The starting design is a nanobody modelled against a helical surface of a chromo domain-containing protein from Astrocoeniina. All structures and binding effects described here come from computation, with no experimental measurements behind them.

Target sequence: MSDLVGFEVPKMDWTPGPDLLTRFKRFRQKCELLLDGPLKARDGTQKCKYVLLWSGDYGIDLFNTWSLTEDQQKDLKEYWKRFEDHVKPQANHILNRYYLRGLKQNNRP

Starting nanobody: QVQLQESGGGLVQPGGSLRLSCAASGSISRFRYMGWYRQPPGKQREWVATIIGGVFDEYADSVKGRFAISRDNAKNTVYLQMNDLKPEDTAVYYCNAKTRDGESWGQGTQVTVSS

Folding the sequences together gives this model.
């Protein structure tokens, strides 16, 4: 914890919308800067814990739906893949649903 | 609502060991995290340990290396293995769970470490 004194702790904003994927990519960048900098000496399990905690309550809820094995829980690549998969389809589905509903229900918004 | 039931407290001599259990009941889908707090005589409740998933455990500095938290997912039960107990570990120990629907506390179990 003292390794992070003076650093802004990353926090993921999960609000649905067209920029969700961009917000996730920024979150990941901030996480990687800390994990490759002040936290470089931490083991992989500790790095996964930080990313999970920084992702917030929503990210922890997602994690609990993944039913990961203990080995998977210690693999940071698993978290990035699953978070990215979540934000890609949800962002695309939200935009596509609203766009399609607009075409069907109205001439154009 | 989640209900929590602690067990395993008691009287033990310094250097001894105890294992606390916390069984969760009721209809729950997922816990965010579970943990243990304690309230020493005349003091405020203080955090002891937290577990997320099966592998992410954290401890207060005062218990690191002596206490171990674990979870049995099949039983929705959390354990606190307390080794090398000291008189300052004397407290009421409370189980805590935080879920999507809120926070739940057990009733507490007394641990007394005395010669």
């Amino acid at each position: 914890m003292s390794d992070l004194v003076g650093f802004e702790v990353p926090k993921m904003d999960w609000t649905p919308g067209p920029d969700l994927l961009t917000r996730f990519k920024r979150f990941r960048q901030k996480c990687e800067l800390l994990l490759d900098g002040p936290l470089k000496a931490r083991d992989g399990t500790q790095k996964c814990k930080y990313v999970l905690l920084w992702s917030g309550d929503y990210g922890i809820d997602l994690f609990n739906t993944w039913s990961l094995t203990e080995d998977q829980q210690k693999d940071l690549k698993e978290y990035w893949k699953r978070f990215e998969d979540h934000v890609k389809p949800q962002a695309n589905h939200i935009l596509n649903r609203y766009y399609l509903r607009g075409l069907k229900q109205n001439n154009r918004p | 609502q989640v209900q929590l039931q602690e067990s395993g407290g008691g009287l033990v001599q310094p250097g001894g060991s105890l294992r606390l259990s916390c069984a969760a009941s009721g209809s729950i889908s997922r816990f965010r995290y579970m943990g243990w707090y304690r309230q020493p005589p005349g003091k405020q409740r203080e955090w002891v340990a937290t577990i997320i998933g099966g592998v992410f455990d954290e401890y207060a500095d005062s218990v690191k290396g002596r206490f171990a938290i674990s979870r049995d997912n099949a039983k929705n039960t959390v354990y606190l293995q307390m080794n090398d107990l000291k008189p300052e570990d004397t407290a009421v120990y409370y189980c805590n769970a935080k879920t999507r629907d809120g926070e739940s506390w057990g009733q507490g179990t007394q641990v007394t470490v005395s010669s």

Residues are numbered sequentially along each chain. In the binder's CDR2, Phe56 nestles among the target's Thr45, Cys48, Lys49, Leu52, Phe63, Gln73 and Tyr79, while Glu58 forms a salt bridge with target Lys49. From CDR1, Arg32 pairs with the target's Asp57 and Asp61, and the Phe31 backbone hydrogen-bonds to target Asn64. This design is the initial parent sequence, against which variants are compared until one displaces it.

The first variant is Tyr33Arg + Val55Thr. Tyr33, in CDR1, rests on target Ile60, and Val55, in CDR2, on the target's Glu70, Gln73 and Lys74. The pair may render the binder less potent than the parent sequence. No reliable binding geometry emerges. Both changes add polarity at contact sites, but their effects cannot be separated.

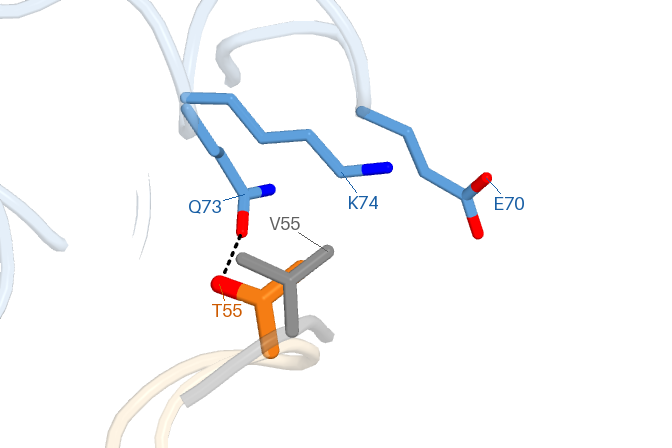
Val55Thr beside target Glu70, Gln73 and Lys74, with the old side chain gray, the new one orange and target residues blue. The close-ups each come from a single predicted structure, whose polar contacts are dashed; the text follows the consensus of the predictions, so the two can differ.

Arg30Lys + Phe56Leu alters a CDR1 residue that grazes target Asn64 and Thr65, together with the ring in the pocket around target Leu52. In the model, this seems to hurt binding, and the nanobody's position becomes uncertain. Leucine may fill the pocket less completely, although Phe56Leu is not tested alone.

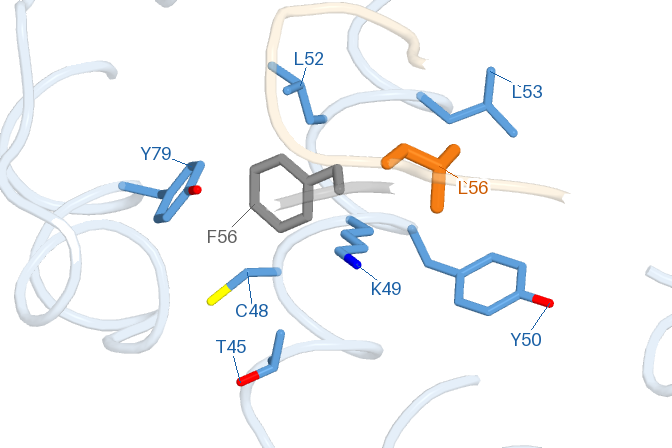
Phe56Leu among target residues including Cys48, Lys49, Leu52 and Tyr79.

Arg32His + Val55Arg + Phe56Thr + Arg100Tyr replaces the arginine paired with the target's aspartates, two nonpolar CDR2 contacts, and a CDR3 arginine lying against target Asp61. The combination leaves the nanobody a weaker predicted binder, with no dependable placement. Lost charge pairing and a poorly filled pocket could both contribute.

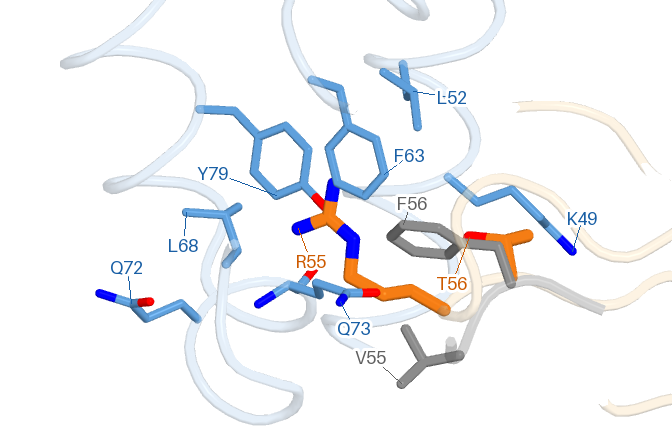
Phe56Thr and Val55Arg overlaid on the parent pose near target Lys49, Leu52, Phe63 and Gln73.

Val55Asn changes only the valine lying against target Glu70, Gln73 and Lys74. Where it is made, computed affinity slips, and the complex is no longer well defined. Although these target residues have polar tips, their hydrocarbon stems may suit valine better than an amide.

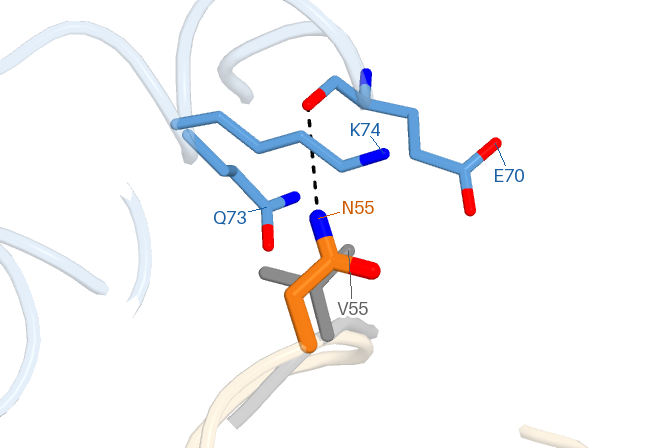
Val55Asn beside target Glu70, Gln73 and Lys74.

In Gly54Gln + Lys98His, the CDR2 glycine has a backbone hydrogen bond to target Gln73, while the CDR3 lysine makes no lasting contact. Predicted binding would probably be about the same, and the parent sequence stays. Gln54 keeps the bond and reaches target Glu70, and His98 remains uninvolved. Position 54 evidently has room for a side chain.

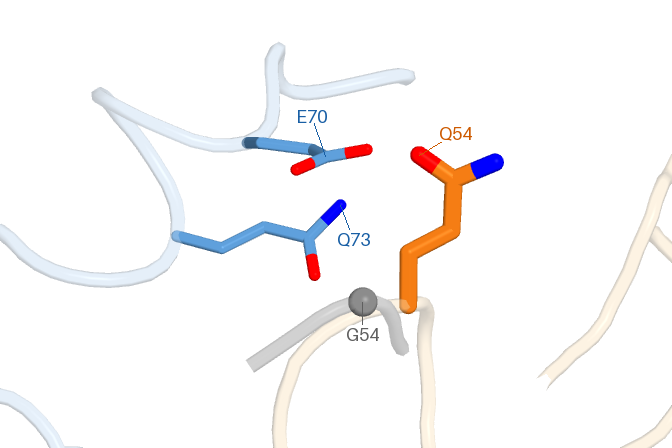
Gly54Gln with target Glu70 and Gln73.

Arg100Tyr, now alone, replaces the CDR3 contact with target Asp61. It is predicted to make the binder less potent. The model cannot place the variant with confidence, which suggests that a positive charge beside this aspartate matters.

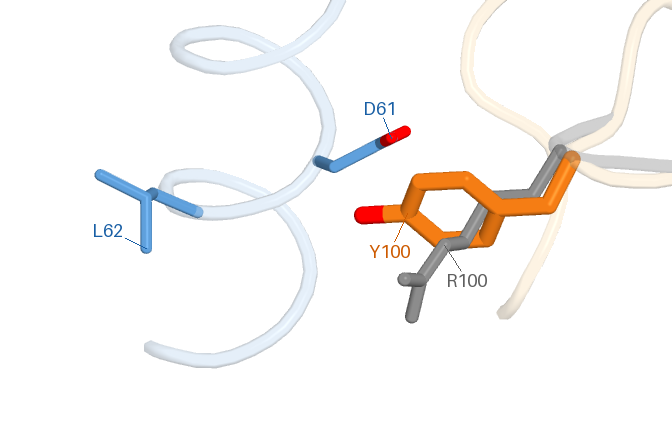
Arg100Tyr overlaid on the parent pose near target Asp61 and Leu62.

Val55Pro puts a ring where valine meets target Glu70, Gln73 and Lys74. The calculation suggests that it harms binding, and yields no clear docking arrangement. Proline is nonpolar, but it restricts the backbone and removes an amide hydrogen, possibly distorting the turn before the binder's Phe56.

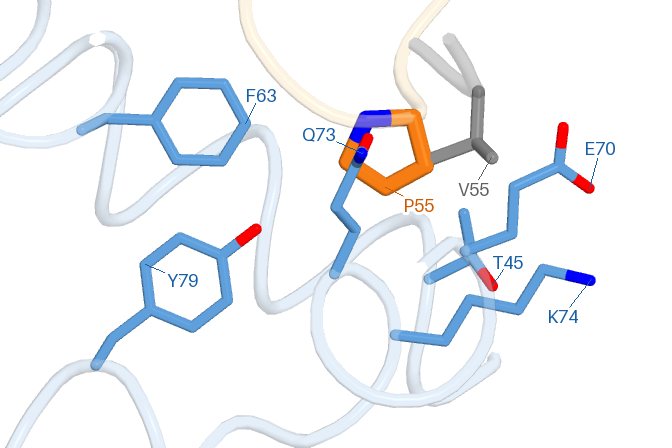
Val55Pro overlaid on the parent pose near target Glu70, Gln73 and Lys74.

Arg30His + Arg32Asn + Ile52Leu + Glu58Gln alters a peripheral CDR1 residue, both salt-bridging residues, and the CDR2 isoleucine that touches target Ile60 and Phe63. The result is a poorer predicted binder whose orientation is unresolved. Losing the pairing with the target's Asp57 and Asp61 is one plausible cause among several.

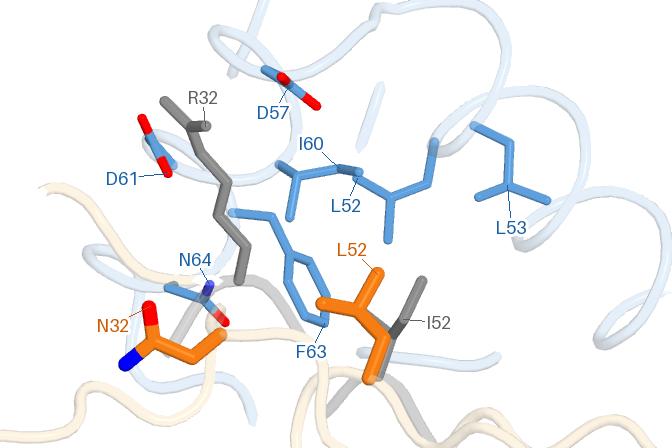
Arg32Asn and Ile52Leu overlaid on the parent pose near target Asp57, Ile60, Asp61 and Phe63.

Glu58Trp exchanges the salt-bridge partner of target Lys49 for a large aromatic residue. Modelled affinity climbs, and this variant becomes the parent sequence. Trp58 lies against target Lys49 and Leu53, and covering this nonpolar surface probably outweighs an exposed ion pair. Elsewhere, the binder's Arg32 gains a backbone hydrogen bond to target Asn64, and its Tyr33 loosens from target Ile60.

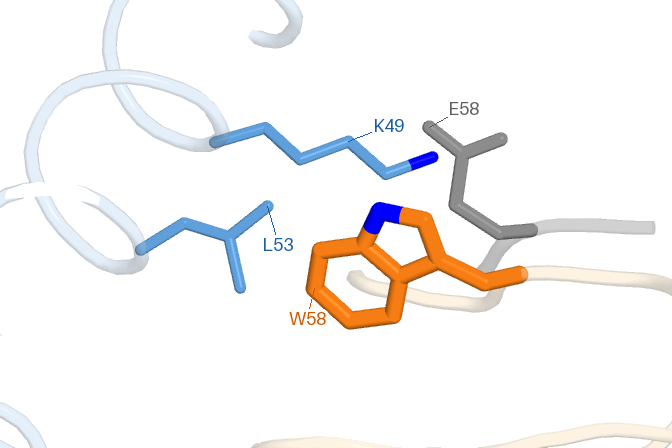
Glu58Trp with target Lys49 and Leu53.

Ile52Arg + Asp57Ser changes the contact with target Ile60 and Phe63, along with the binder's Asp57, whose backbone hydrogen-bonds to target Lys49. Predicted binding would be severely compromised. No trustworthy complex results. Burying a charge in a hydrophobic patch is the likelier cause, since serine could in principle keep a backbone bond.

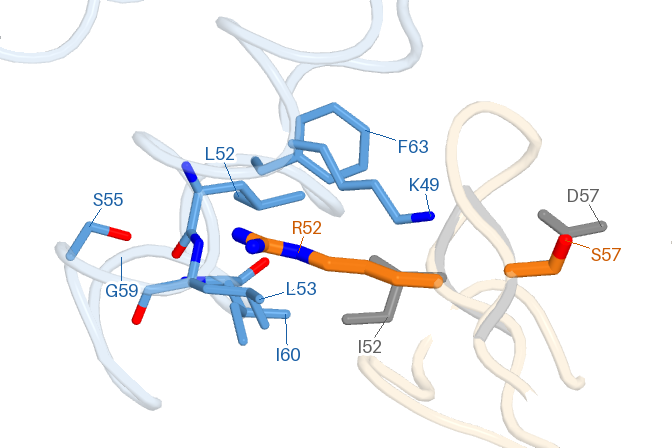
Ile52Arg and Asp57Ser overlaid on the parent pose near target Lys49, Leu52, Ile60 and Phe63.

Trp58Lys replaces the ring covering target Lys49 and Leu53. By prediction, it renders the binder far less potent, and the pose becomes doubtful. Lysine probably covers less nonpolar surface while bringing a like charge close to target Lys49.

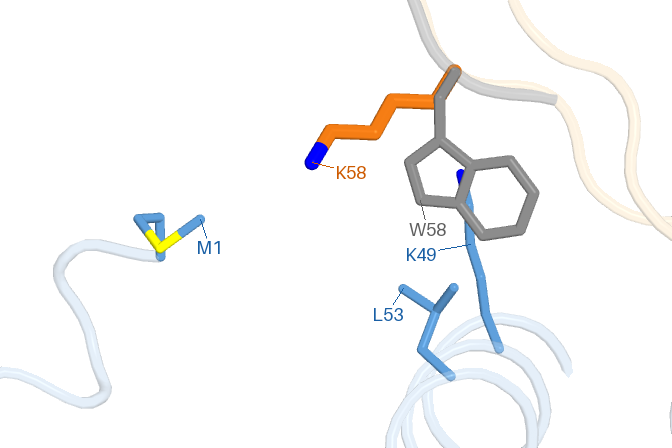
Trp58Lys overlaid on the parent pose near target Lys49 and Leu53.

Ile52Met + Gly54Leu revisits the isoleucine on target Ile60 and Phe63 and the glycine bonded to target Gln73. The pair seems to help binding in the model, and both changes enter the parent sequence. Met52 trades target Phe63 for Leu52 and Leu53 while retaining Ile60. Leu54 keeps the backbone bond and leans on target Glu70 and Gln73, as the binder's Val55 and Phe56 withdraw from Gln73. The backbone bond from binder Arg32 to target Asn64 also disappears. Broader nonpolar coverage may explain the gain, but neither change can claim it alone.

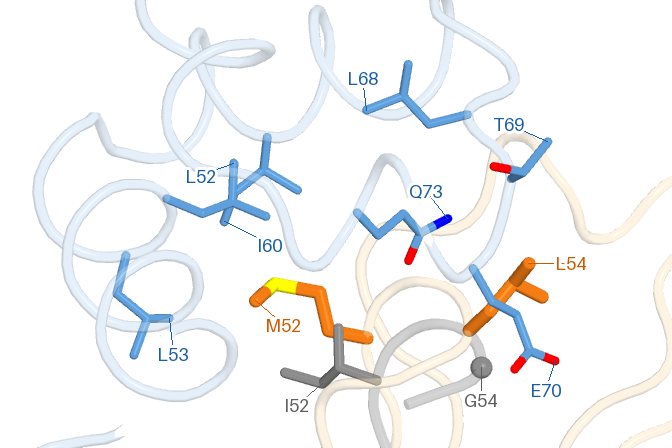
Ile52Met and Gly54Leu with target Leu52, Leu53, Ile60, Glu70 and Gln73.

Gly53Ser + Asp57Phe alters a CDR2 glycine that skims target Phe63 and Gln73, and the residue whose backbone binds target Lys49. This leaves a much weaker predicted binder. Ser53 contacts target Phe63 and hydrogen-bonds to target Gln73, Phe57 keeps the backbone bond, and the binder's Leu54 loses its packing against Gln73. These contacts hardly explain so large a drop, although the loop may need glycine's flexibility.

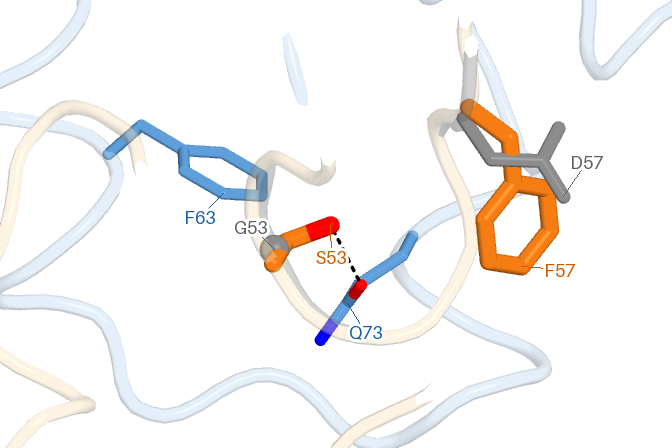
Gly53Ser and Asp57Phe, with target Phe63 and Gln73.

Met52Ile + Val55Ile reverts the methionine spanning target Leu52, Leu53 and Ile60, and enlarges the valine on target Glu70 and Lys74. Expected affinity falls. Ile52 returns to target Ile60 and Phe63, while the binder's Ile55 and Phe56 both reach target Gln73. Losing the two target leucines may be the cost, though the extra bulk at 55 could also matter.

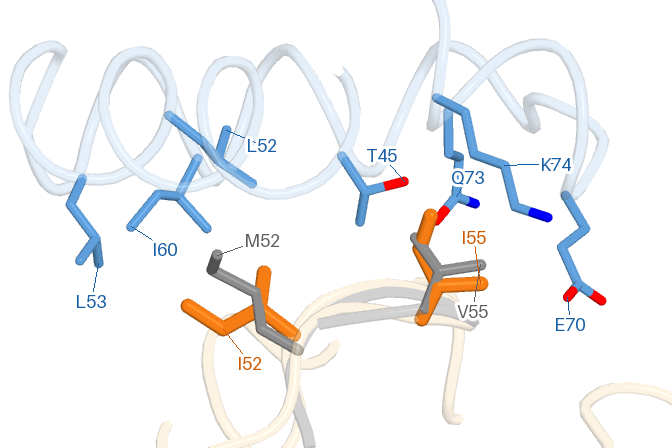
Val55Ile and Met52Ile with target Leu52, Leu53, Ile60, Glu70, Gln73 and Lys74.

Gly53Tyr changes only the glycine close to target Phe63 and Gln73. Computed binding would probably be greatly impaired, and the model finds no convincing fit. Together with the serine variant, this suggests that the space or backbone shape here accommodates side chains poorly.

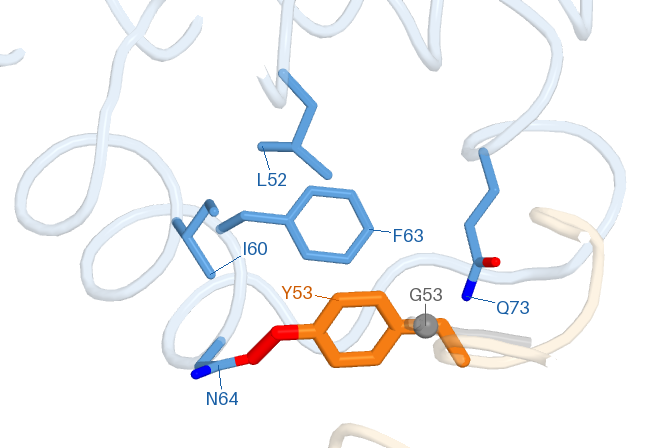
Gly53Tyr among target Leu52, Ile60, Phe63, Asn64 and Gln73.

In Ser29Leu + Arg30Ser + Tyr33Arg + Asp57Glu, the first two residues brush target Asn64, the tyrosine now only skirts target Leu53 and Ile60, and the aspartate's backbone binds target Lys49. The combination is predicted to make the binder more potent, and all four changes are kept. Ser30 gains a backbone hydrogen bond to target Asn64, Leu29 stays peripheral, Arg33 has no persistent contact, and Glu57 preserves the bond to Lys49. The new bond may help, but no single change is isolated. Tyr33Arg also appeared in the first variant, so its acceptance here casts suspicion on Val55Thr, although the background differs.

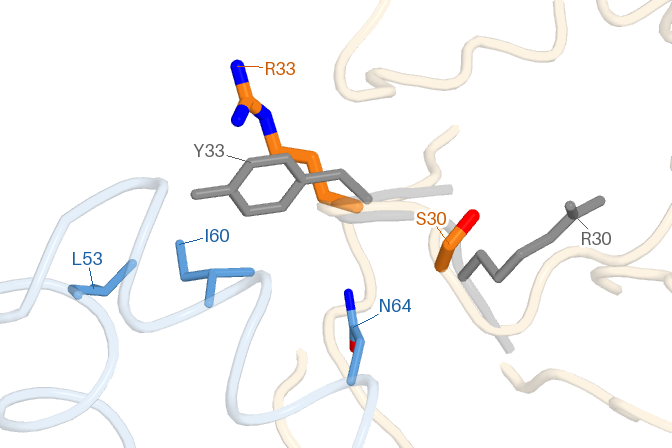
Arg30Ser and Tyr33Arg with target Leu53, Ile60 and Asn64.

This variant is the best overall, with a confidently modelled interface and far stronger predicted binding than the start. It carries Ser29Leu + Arg30Ser + Tyr33Arg + Ile52Met + Gly54Leu + Asp57Glu + Glu58Trp.

Final nanobody: QVQLQESGGGLVQPGGSLRLSCAASGSILSFRRMGWYRQPPGKQREWVATIMGLVFEWYADSVKGRFAISRDNAKNTVYLQMNDLKPEDTAVYYCNAKTRDGESWGQGTQVTVSS

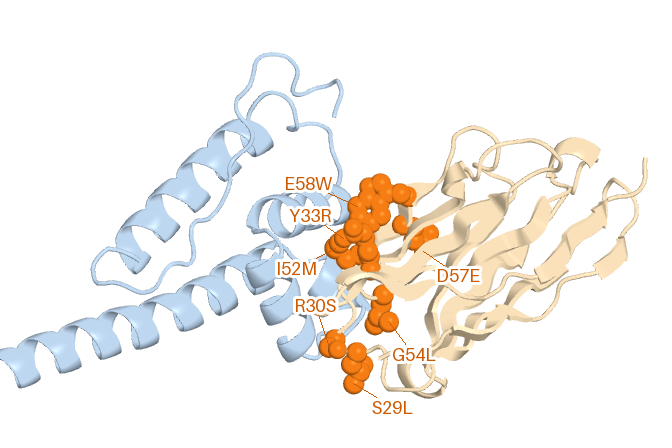
The final complex, with the target pale blue, the binder pale orange and side chains that differ from the start as orange spheres.

Against this target, the predictions favor a largely nonpolar CDR2. Phenylalanine at 56 fills the pocket formed by target Thr45, Cys48, Lys49, Leu52 and Phe63, and tryptophan at 58 covers target Lys49 and Leu53. Methionine at 52 spans target Leu52, Leu53 and Ile60, while leucine at 54 and valine at 55 lie along the target's Glu70, Gln73 and Lys74. Arginines at 32 and 100 suit the acidic patch of target Asp57 and Asp61. Backbone hydrogen bonds complete the interface, from binder positions 30 and 31 to target Asn64, 54 to target Gln73, and 57 to target Lys49.

The predictions argue against replacing the binder's Gly53, placing a polar residue or proline at 55, putting lysine at 58, or exchanging Arg100 for tyrosine. They also disfavor a charge at 52, a smaller residue at 56 and the loss of Arg32, though that evidence comes only from combined changes.